The target is a glutaredoxin from Pseudoteredinibacter: MSRMTKANILTLYQQSLCPYCIKTRKAIKRLDLKITMKDVGFSGKVRQELIKGGGKSQVPCLRIEGKNQATQWLYESADIIRYLESLKSASA

The starting binder is an antibody Fv: VH: DVQLQESGPSLVKPSQTLSLTCSVTGDSISRGIWSWIRKFPGNRLEYMGYVYLSGYTSYNPSLKSRISITRDTSKNQYYLDLNSVTTEDTATYYCANGPQLYWGQGTLVTVSA VL: DIVLTQSPATLSVTPGNSVSLSCRASQSVDDFFHWYQQKSHESPRLLIKYASESMSGIPSRFRGRGRGTRFRLSINSVETEDFGMYFCQQTASPLVTFGGGTKLEIK

The predicted pose of the binder on its target:
Amino acid sequence: MSRMTKANILTLYQQSLCPYCIKTRKAIKRLDLKITMKDVGFSGKVRQELIKGGGKSQVPCLRIEGKNQATQWLYESADIIRYLESLKSASA
Amino acid sequence: DVQLQESGPSLVKPSQTLSLTCSVTGDSISRGIWSWIRKFPGNRLEYMGYVYLSGYTSYNPSLKSRISITRDTSKNQYYLDLNSVTTEDTATYYCANGPQLYWGQGTLVTVSA
Amino acid sequence: DIVLTQSPATLSVTPGNSVSLSCRASQSVDDFFHWYQQKSHESPRLLIKYASESMSGIPSRFRGRGRGTRFRLSINSVETEDFGMYFCQQTASPLVTFGGGTKLEIK
Repeated sequence: MSRMTKANILTLYQQSLCPYCIKTRKAIKRLDLKITMKDVGFSGKVRQELIKGGGKSQVPCLRIEGKNQATQWLYESADIIRYLESLKSASA
Repeated sequence: DVQLQESGPSLVKPSQTLSLTCSVTGDSISRGIWSWIRKFPGNRLEYMGYVYLSGYTSYNPSLKSRISITRDTSKNQYYLDLNSVTTEDTATYYCANGPQLYWGQGTLVTVSA
Repeated sequence: DIVLTQSPATLSVTPGNSVSLSCRASQSVDDFFHWYQQKSHESPRLLIKYASESMSGIPSRFRGRGRGTRFRLSINSVETEDFGMYFCQQTASPLVTFGGGTKLEIK
């Protein structure tokens, strides 16, 4: 395994009644992960953050911030869940 | 600012369909979540359901066989149809955008013979 | 269904005194929990979102706390404009539910 040099900071952009957001939050709880949540439905500022960073207003979207890496904006609940599951199996 | 206004009959007979319109200004109903909520005599609130994105709906299971929420994006309106009403459906009906930041003024609908 | 139980049903208070309203959830809703105020002849008004985040324009005397299954709304130094109904709401599940309400009235 190559050298690990990062501690990723995870932020989930979501809306509480969005069906795919509900599915993603259930997966986060099942995996016992602590992830910062931002609600695009209550704040135009949060919605603009998502659009500027990720390029579209779609939720859910996971913002992944790592050391010495470009911030990644991951869309699609299935892809987000797969990423989060990979974190649990890849612990050093 | 987003404004919502309910319109429709104030009196409906049992077994008929209750039909309400929510007219929205200040935002497009093609975005976000658009809900119907009712308040019974005695101050109990019930979330009835919502329409999302291009037509996804989610309904309260207790109403699922009787409720329909639809929308007309060209008129920026969305609608409630509640079939086979009884006197127990007497309530003040509100439209609201989810996450329920903006609410209509509410309209009292009485179900009576 | 996630049942929200509000207590007390009625709170009588003299203006200037402080009160605390309770809401309990039958299962965890994390912080997907909100407080509404409804005055006579008005629509509900969102006061506090996500258990503790005050909406713009809400007086600082309103404070929400809690996570999981136990939530409180505190009103420091109640003013006459604060009388009315207070409802809790959860949005943690696809079926949104409300508490039965607490009536805040003048003593």

The site includes a loop running from Q15 to C18, helix residues P19, I22 and R25, strand residues Q14 and D39, and a second loop carrying G41 and F42. Binder residues are marked VH or VL and numbered sequentially along each chain; unmarked residues are the target's. All structures and binding effects described here come from a prediction model, not from experiments.

## Design 1: VH 33 and 52

VH I33 in CDR-H1 rests against Q15 and L17, and VH Y52 in CDR-H2 against C18 and P19. What follows from VH I33L with VH Y52F?

The design badly underperforms the starting binder in silico, with no reliable binding pose. Shifting a branch point and removing a hydroxyl are small changes, so this patch may demand an exact fit, though either swap could be responsible.

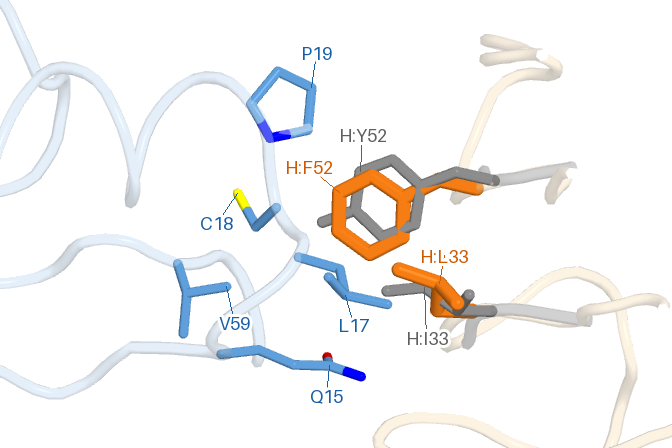
VH I33L and Y52F near Q15, L17, C18 and P19, with old side chains gray, new ones orange and target residues blue. The close-ups each come from a single predicted structure, whose polar contacts are dashed; the text follows the consensus of the predictions, so the two can differ.

## Design 2: VL 30 and 50

VL D30 in CDR-L1 forms a salt bridge with K29. VL Y50 in CDR-L2 hydrogen-bonds to D39 and lies against D39 and F42. How do VL D30G and VL Y50H fare?

Predicted binding is essentially unchanged, and the start remains the running best. Glycine gives up the salt bridge, while histidine, another polar ring, reproduces the tyrosine's contacts. The bridge appears dispensable.

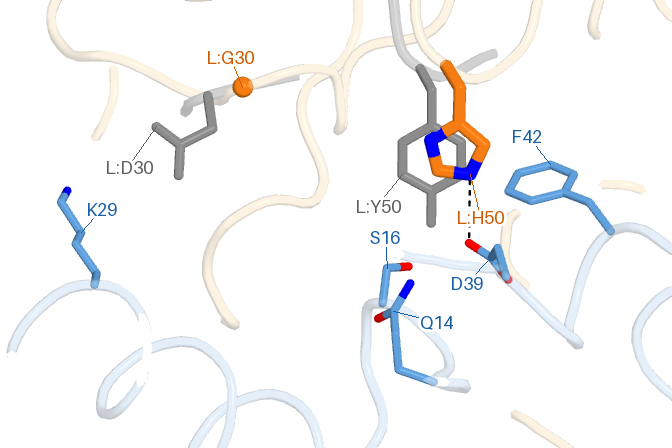
VL D30G and Y50H with K29, D39 and F42.

## Design 3: VH 52 and VL 50

What if VH Y52V and VL Y50N replace the tyrosines that meet C18 and P19 on one side and D39 and F42 on the other?

The pair is computed to be unfavorable, and the model cannot place the binder confidently. Both swaps exchange a broad ring for a short side chain, which probably costs packing surface.

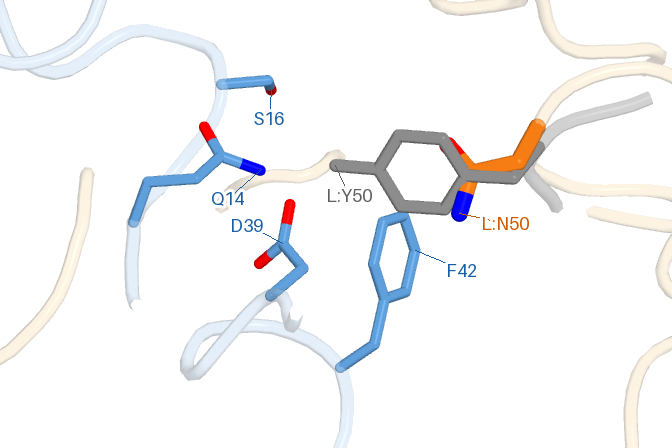
VL Y50N beside Q14, D39 and F42.

## Design 4: VH 33 and 52 again

VH I33Y puts a ring where isoleucine meets Q15 and L17, and VH Y52I removes the ring over C18 and P19. What does this exchange do?

It is predicted to weaken binding greatly, and no dependable pose emerges. The two shapes are evidently not interchangeable: tyrosine may crowd L17, or isoleucine may leave C18 uncovered.

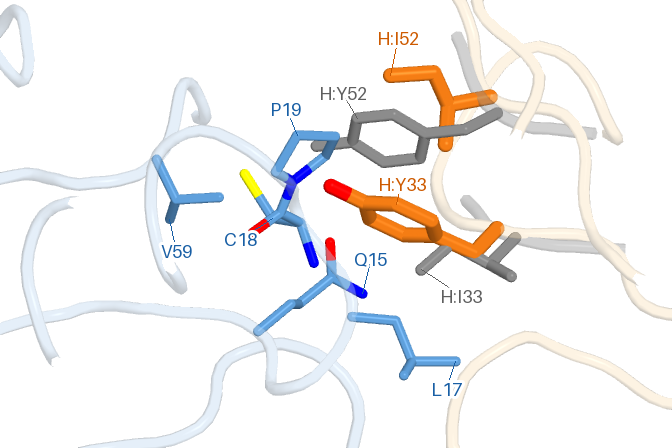
VH I33Y and Y52I around Q15, L17, C18 and P19.

## Design 5: VH 100 and VL 93

VH Q100 in CDR-H3 and VL S93 in CDR-L3 only graze L17. What comes of VH Q100L with VL S93D?

The computed result is level with the running best, so neither swap is kept. The leucine packs against L17 and the aspartate pairs with K26. VL T91 gains a backbone hydrogen bond to R25, but VH Y50 leaves L17 for P19 and VH I33 loses Q15. Gains and losses seem to cancel.

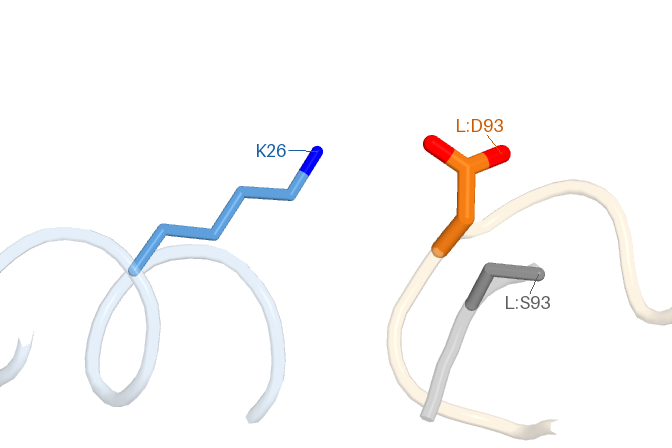
VL S93D and K26.

## Design 6: VL 92 and 93

In CDR-L3, VL A92 brushes R25 and VL S93 brushes L17. How does the binder respond to VL A92L and VL S93T?

It outperforms the start in silico and becomes the running best. VL L92 hydrogen-bonds to R25 through its backbone, while VL T93 still hardly reaches L17. Because the new bond uses the main chain, the larger side chains may help by settling the loop into position.

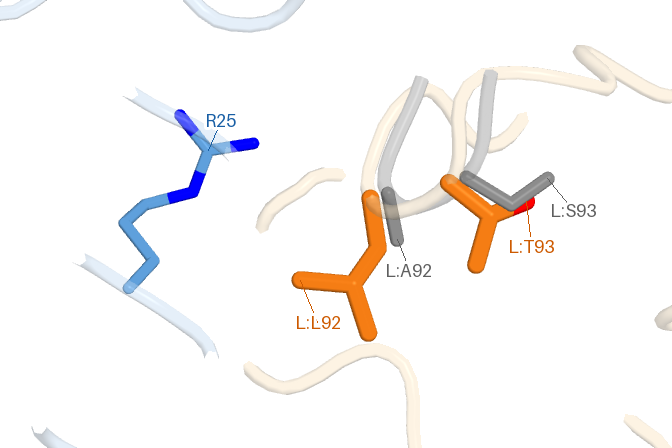
VL A92L and S93T near R25.

## Design 7: VH 50 and VL 32

VH Y50 in CDR-H2 packs against L17 and hydrogen-bonds to its backbone. VL F32 in CDR-L1 covers Q14, S16 and R25. What is the effect of VH Y50F with VL F32L?

Predicted binding is much weaker. VH F50 still touches L17 but has no hydroxyl to bond with. VL L32 reaches only S16, and the VL L92 bond to R25 disappears. Design 5 lost the VH Y50 bond without net harm, which hints that the missing VL ring matters more.

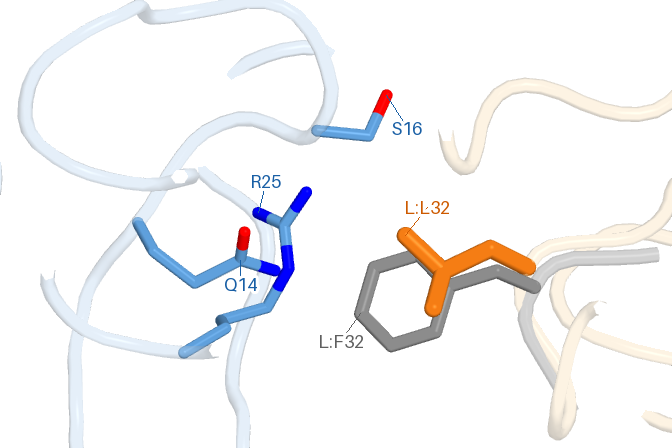
VL F32L with Q14, S16 and R25.

## Design 8: VH 98 and VL 92

VH G98 in CDR-H3 scarcely meets Q15, and the backbone of VL L92 bonds to R25. What happens with the larger residues of VH G98W and VL L92F?

The combination is computed to be strongly unfavorable. Tryptophan reaches L17 and F42, but VL F92 only skims I22 and R25, losing the hydrogen bond, and VL D30 parts from K29. The added bulk may push neighboring loops out of place.

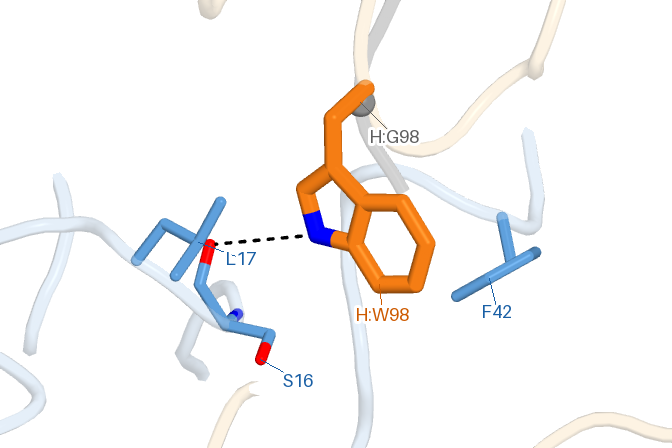
VH G98W with S16, L17 and F42.

## Design 9: VH 54 and VL 94

VH S54 in CDR-H2 has no lasting contact with the target, while VL P94 in CDR-L3 sits against I22. Where do VH S54R and VL P94A lead?

They are predicted to strengthen binding, and both join the running best. The contacts do not explain why: the arginine finds no stable partner, and the alanine only grazes L17 and I22. Removing proline might let CDR-L3 relax.

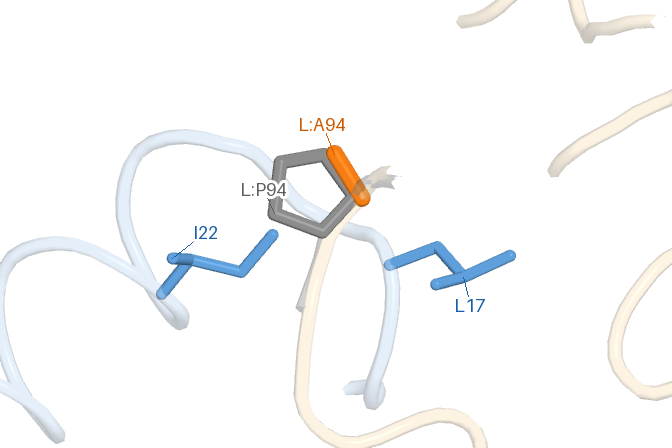
VL P94A near L17 and I22.

## Design 10: VH 99 and 101

In CDR-H3, VH P99 lies against G41 and F42, and VH L101 makes no consistent contact. How do VH P99N and VH L101V compare?

This design outperforms the running best in silico and replaces it. Asparagine keeps the proline's packing, adds packing on Q15, and hydrogen-bonds to Q15, D39 and the G41 backbone. Valine now touches F42. An amide can both donate and accept hydrogen bonds, which plausibly suits this polar patch, though the swaps share the credit. Meanwhile VH I33 releases Q15 and VL F32 releases Q14.

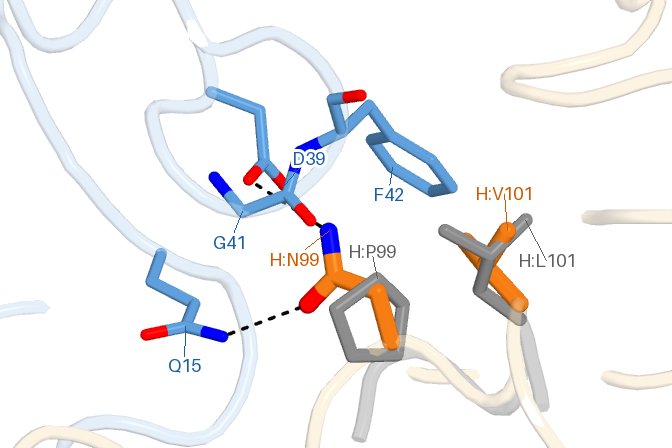
VH P99N and L101V among Q15, D39, G41 and F42.

## Design 11: VH 56 and VL 32

VH Y56 in CDR-H2 leans on P19, and VL F32 on S16 and R25. What do VH Y56N and VL F32G bring?

The design falls far behind the running best in silico. Neither new residue holds on to the target, and VH Y52 slips off C18. Rings pack well against proline and arginine, so stripping both probably loosens the interface.

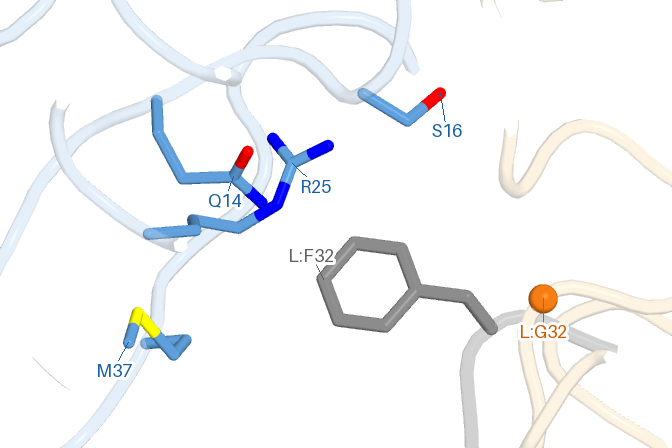
VL F32G with Q14, S16 and R25.

## Design 12: VL 32 and 49

VL F32E puts an acid in place of the ring on S16 and R25, and VL K49D does the same to a framework lysine touching F42. What does the model make of them?

It finds them highly unfavorable and gives no trustworthy pose. Glutamate could in principle pair with R25, but lacks the ring's flat surface. Aspartate offers F42 little nonpolar contact and may repel nearby D39.

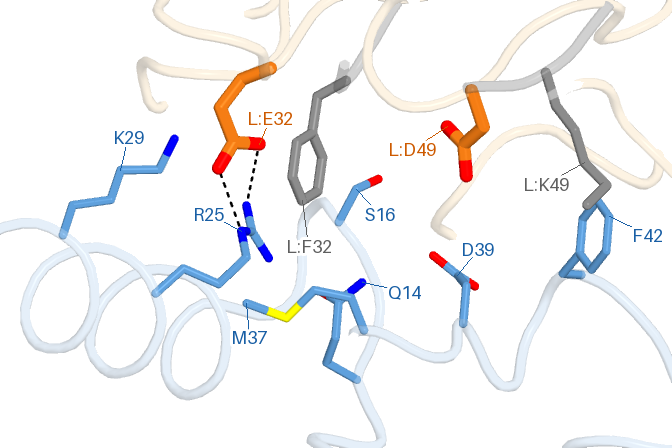
VL F32E and K49D with S16, R25, D39 and F42.

## Design 13: VH 33 and VL 50

VH I33 touches L17, while VL Y50 now hydrogen-bonds to Q14 and D39 and packs against D39 and F42. What results from VH I33A and VL Y50K?

Binding is predicted to weaken. Alanine still meets L17, but lysine makes no stable contact, even with acidic D39. Nearby, VL F32 moves from S16 to Q14, VL H34 replaces VL M55 on F42, and VL V96 loses L17. Together with designs 2 and 3, this suggests that VL 50 needs a polar ring more than a charge.

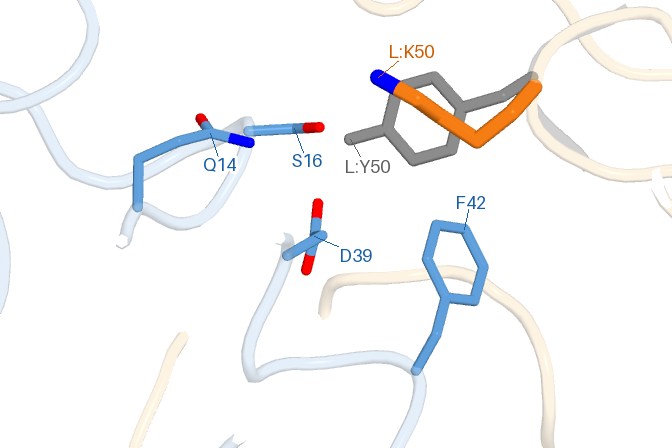
VL Y50K beside Q14, D39 and F42.

## Design 14: VH 52 and 98

VH Y52 spans C18 and P19, and VH G98 lightly touches Q15 and L17. How does VH Y52I perform alongside VH G98P?

The design underperforms by a wide margin in silico. Isoleucine keeps P19 but loses C18, and proline merely brushes F42, although VH I33 regains Q15. Lost coverage of C18, a stiffened CDR-H3, or both could be the cause.

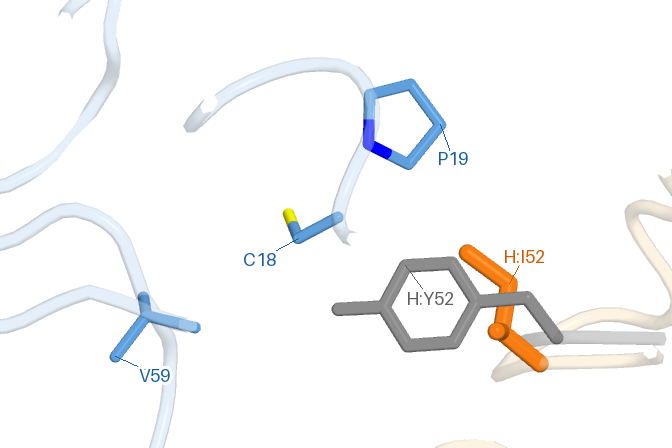
VH Y52I with C18 and P19.

## Design 15: VH 30 and VL 55

VH S30 in CDR-H1 has no steady partner, and VL M55 in CDR-L2 rests on F42. What do VH S30A and VL M55F do?

They make little computed difference and are not kept. Alanine stays clear of the target, and phenylalanine takes over the contact with F42, so either nonpolar side chain seems to serve.

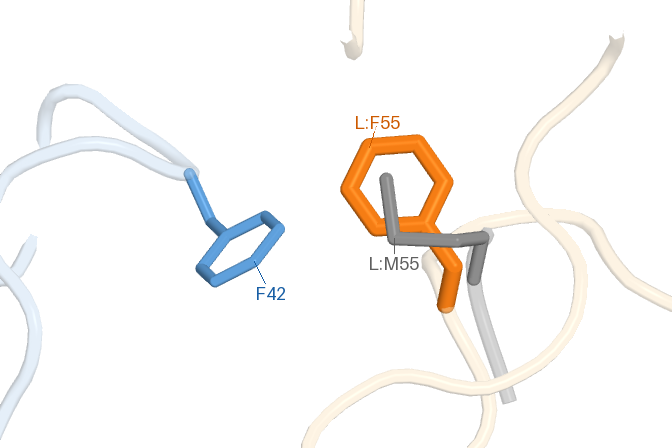
VL M55F against F42.

## What the target favors

The best overall is design 10, which carries VH S54R, P99N and L101V with VL A92L, S93T and P94A. It far outperforms the start in silico, with a confidently predicted interface.

Its sequence is: VH: DVQLQESGPSLVKPSQTLSLTCSVTGDSISRGIWSWIRKFPGNRLEYMGYVYLRGYTSYNPSLKSRISITRDTSKNQYYLDLNSVTTEDTATYYCANGNQVYWGQGTLVTVSA VL: DIVLTQSPATLSVTPGNSVSLSCRASQSVDDFFHWYQQKSHESPRLLIKYASESMSGIPSRFRGRGRGTRFRLSINSVETEDFGMYFCQQTLTALVTFGGGTKLEIK

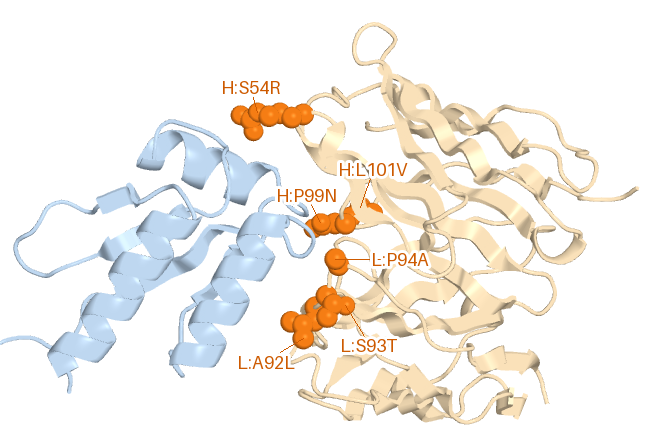
The final complex, with the target pale blue, the binder pale orange and side chains that differ from the start as orange spheres.

The predictions favor nonpolar contact around two target residues: VH I33, VH Y50 and VL V96 enclose L17, while VH V101 and VL L46, K49, Y50 and M55 surround F42. They favor tyrosines at VH 52 and 56 over P19, and phenylalanine at VL 32 against S16 and R25.

The polar patch of Q14, Q15, D39 and G41 appears to suit neutral hydrogen-bonding groups: asparagine at VH 99 and tyrosine, or perhaps histidine, at VL 50. R25 is met by the backbone of VL L92, in a loop that does better in the model with threonine at VL 93 and alanine at VL 94.

Since every swap came paired, these preferences are inferences. Every design that changes VH Y52, VH I33, VH G98 or VL F32 underperforms in silico, so the predictions argue against disturbing them, and against putting charges in place of contacting rings. Salt bridges to K26 and K29 show no clear benefit, and the possible repulsion between VH R31 and R47 remains untested.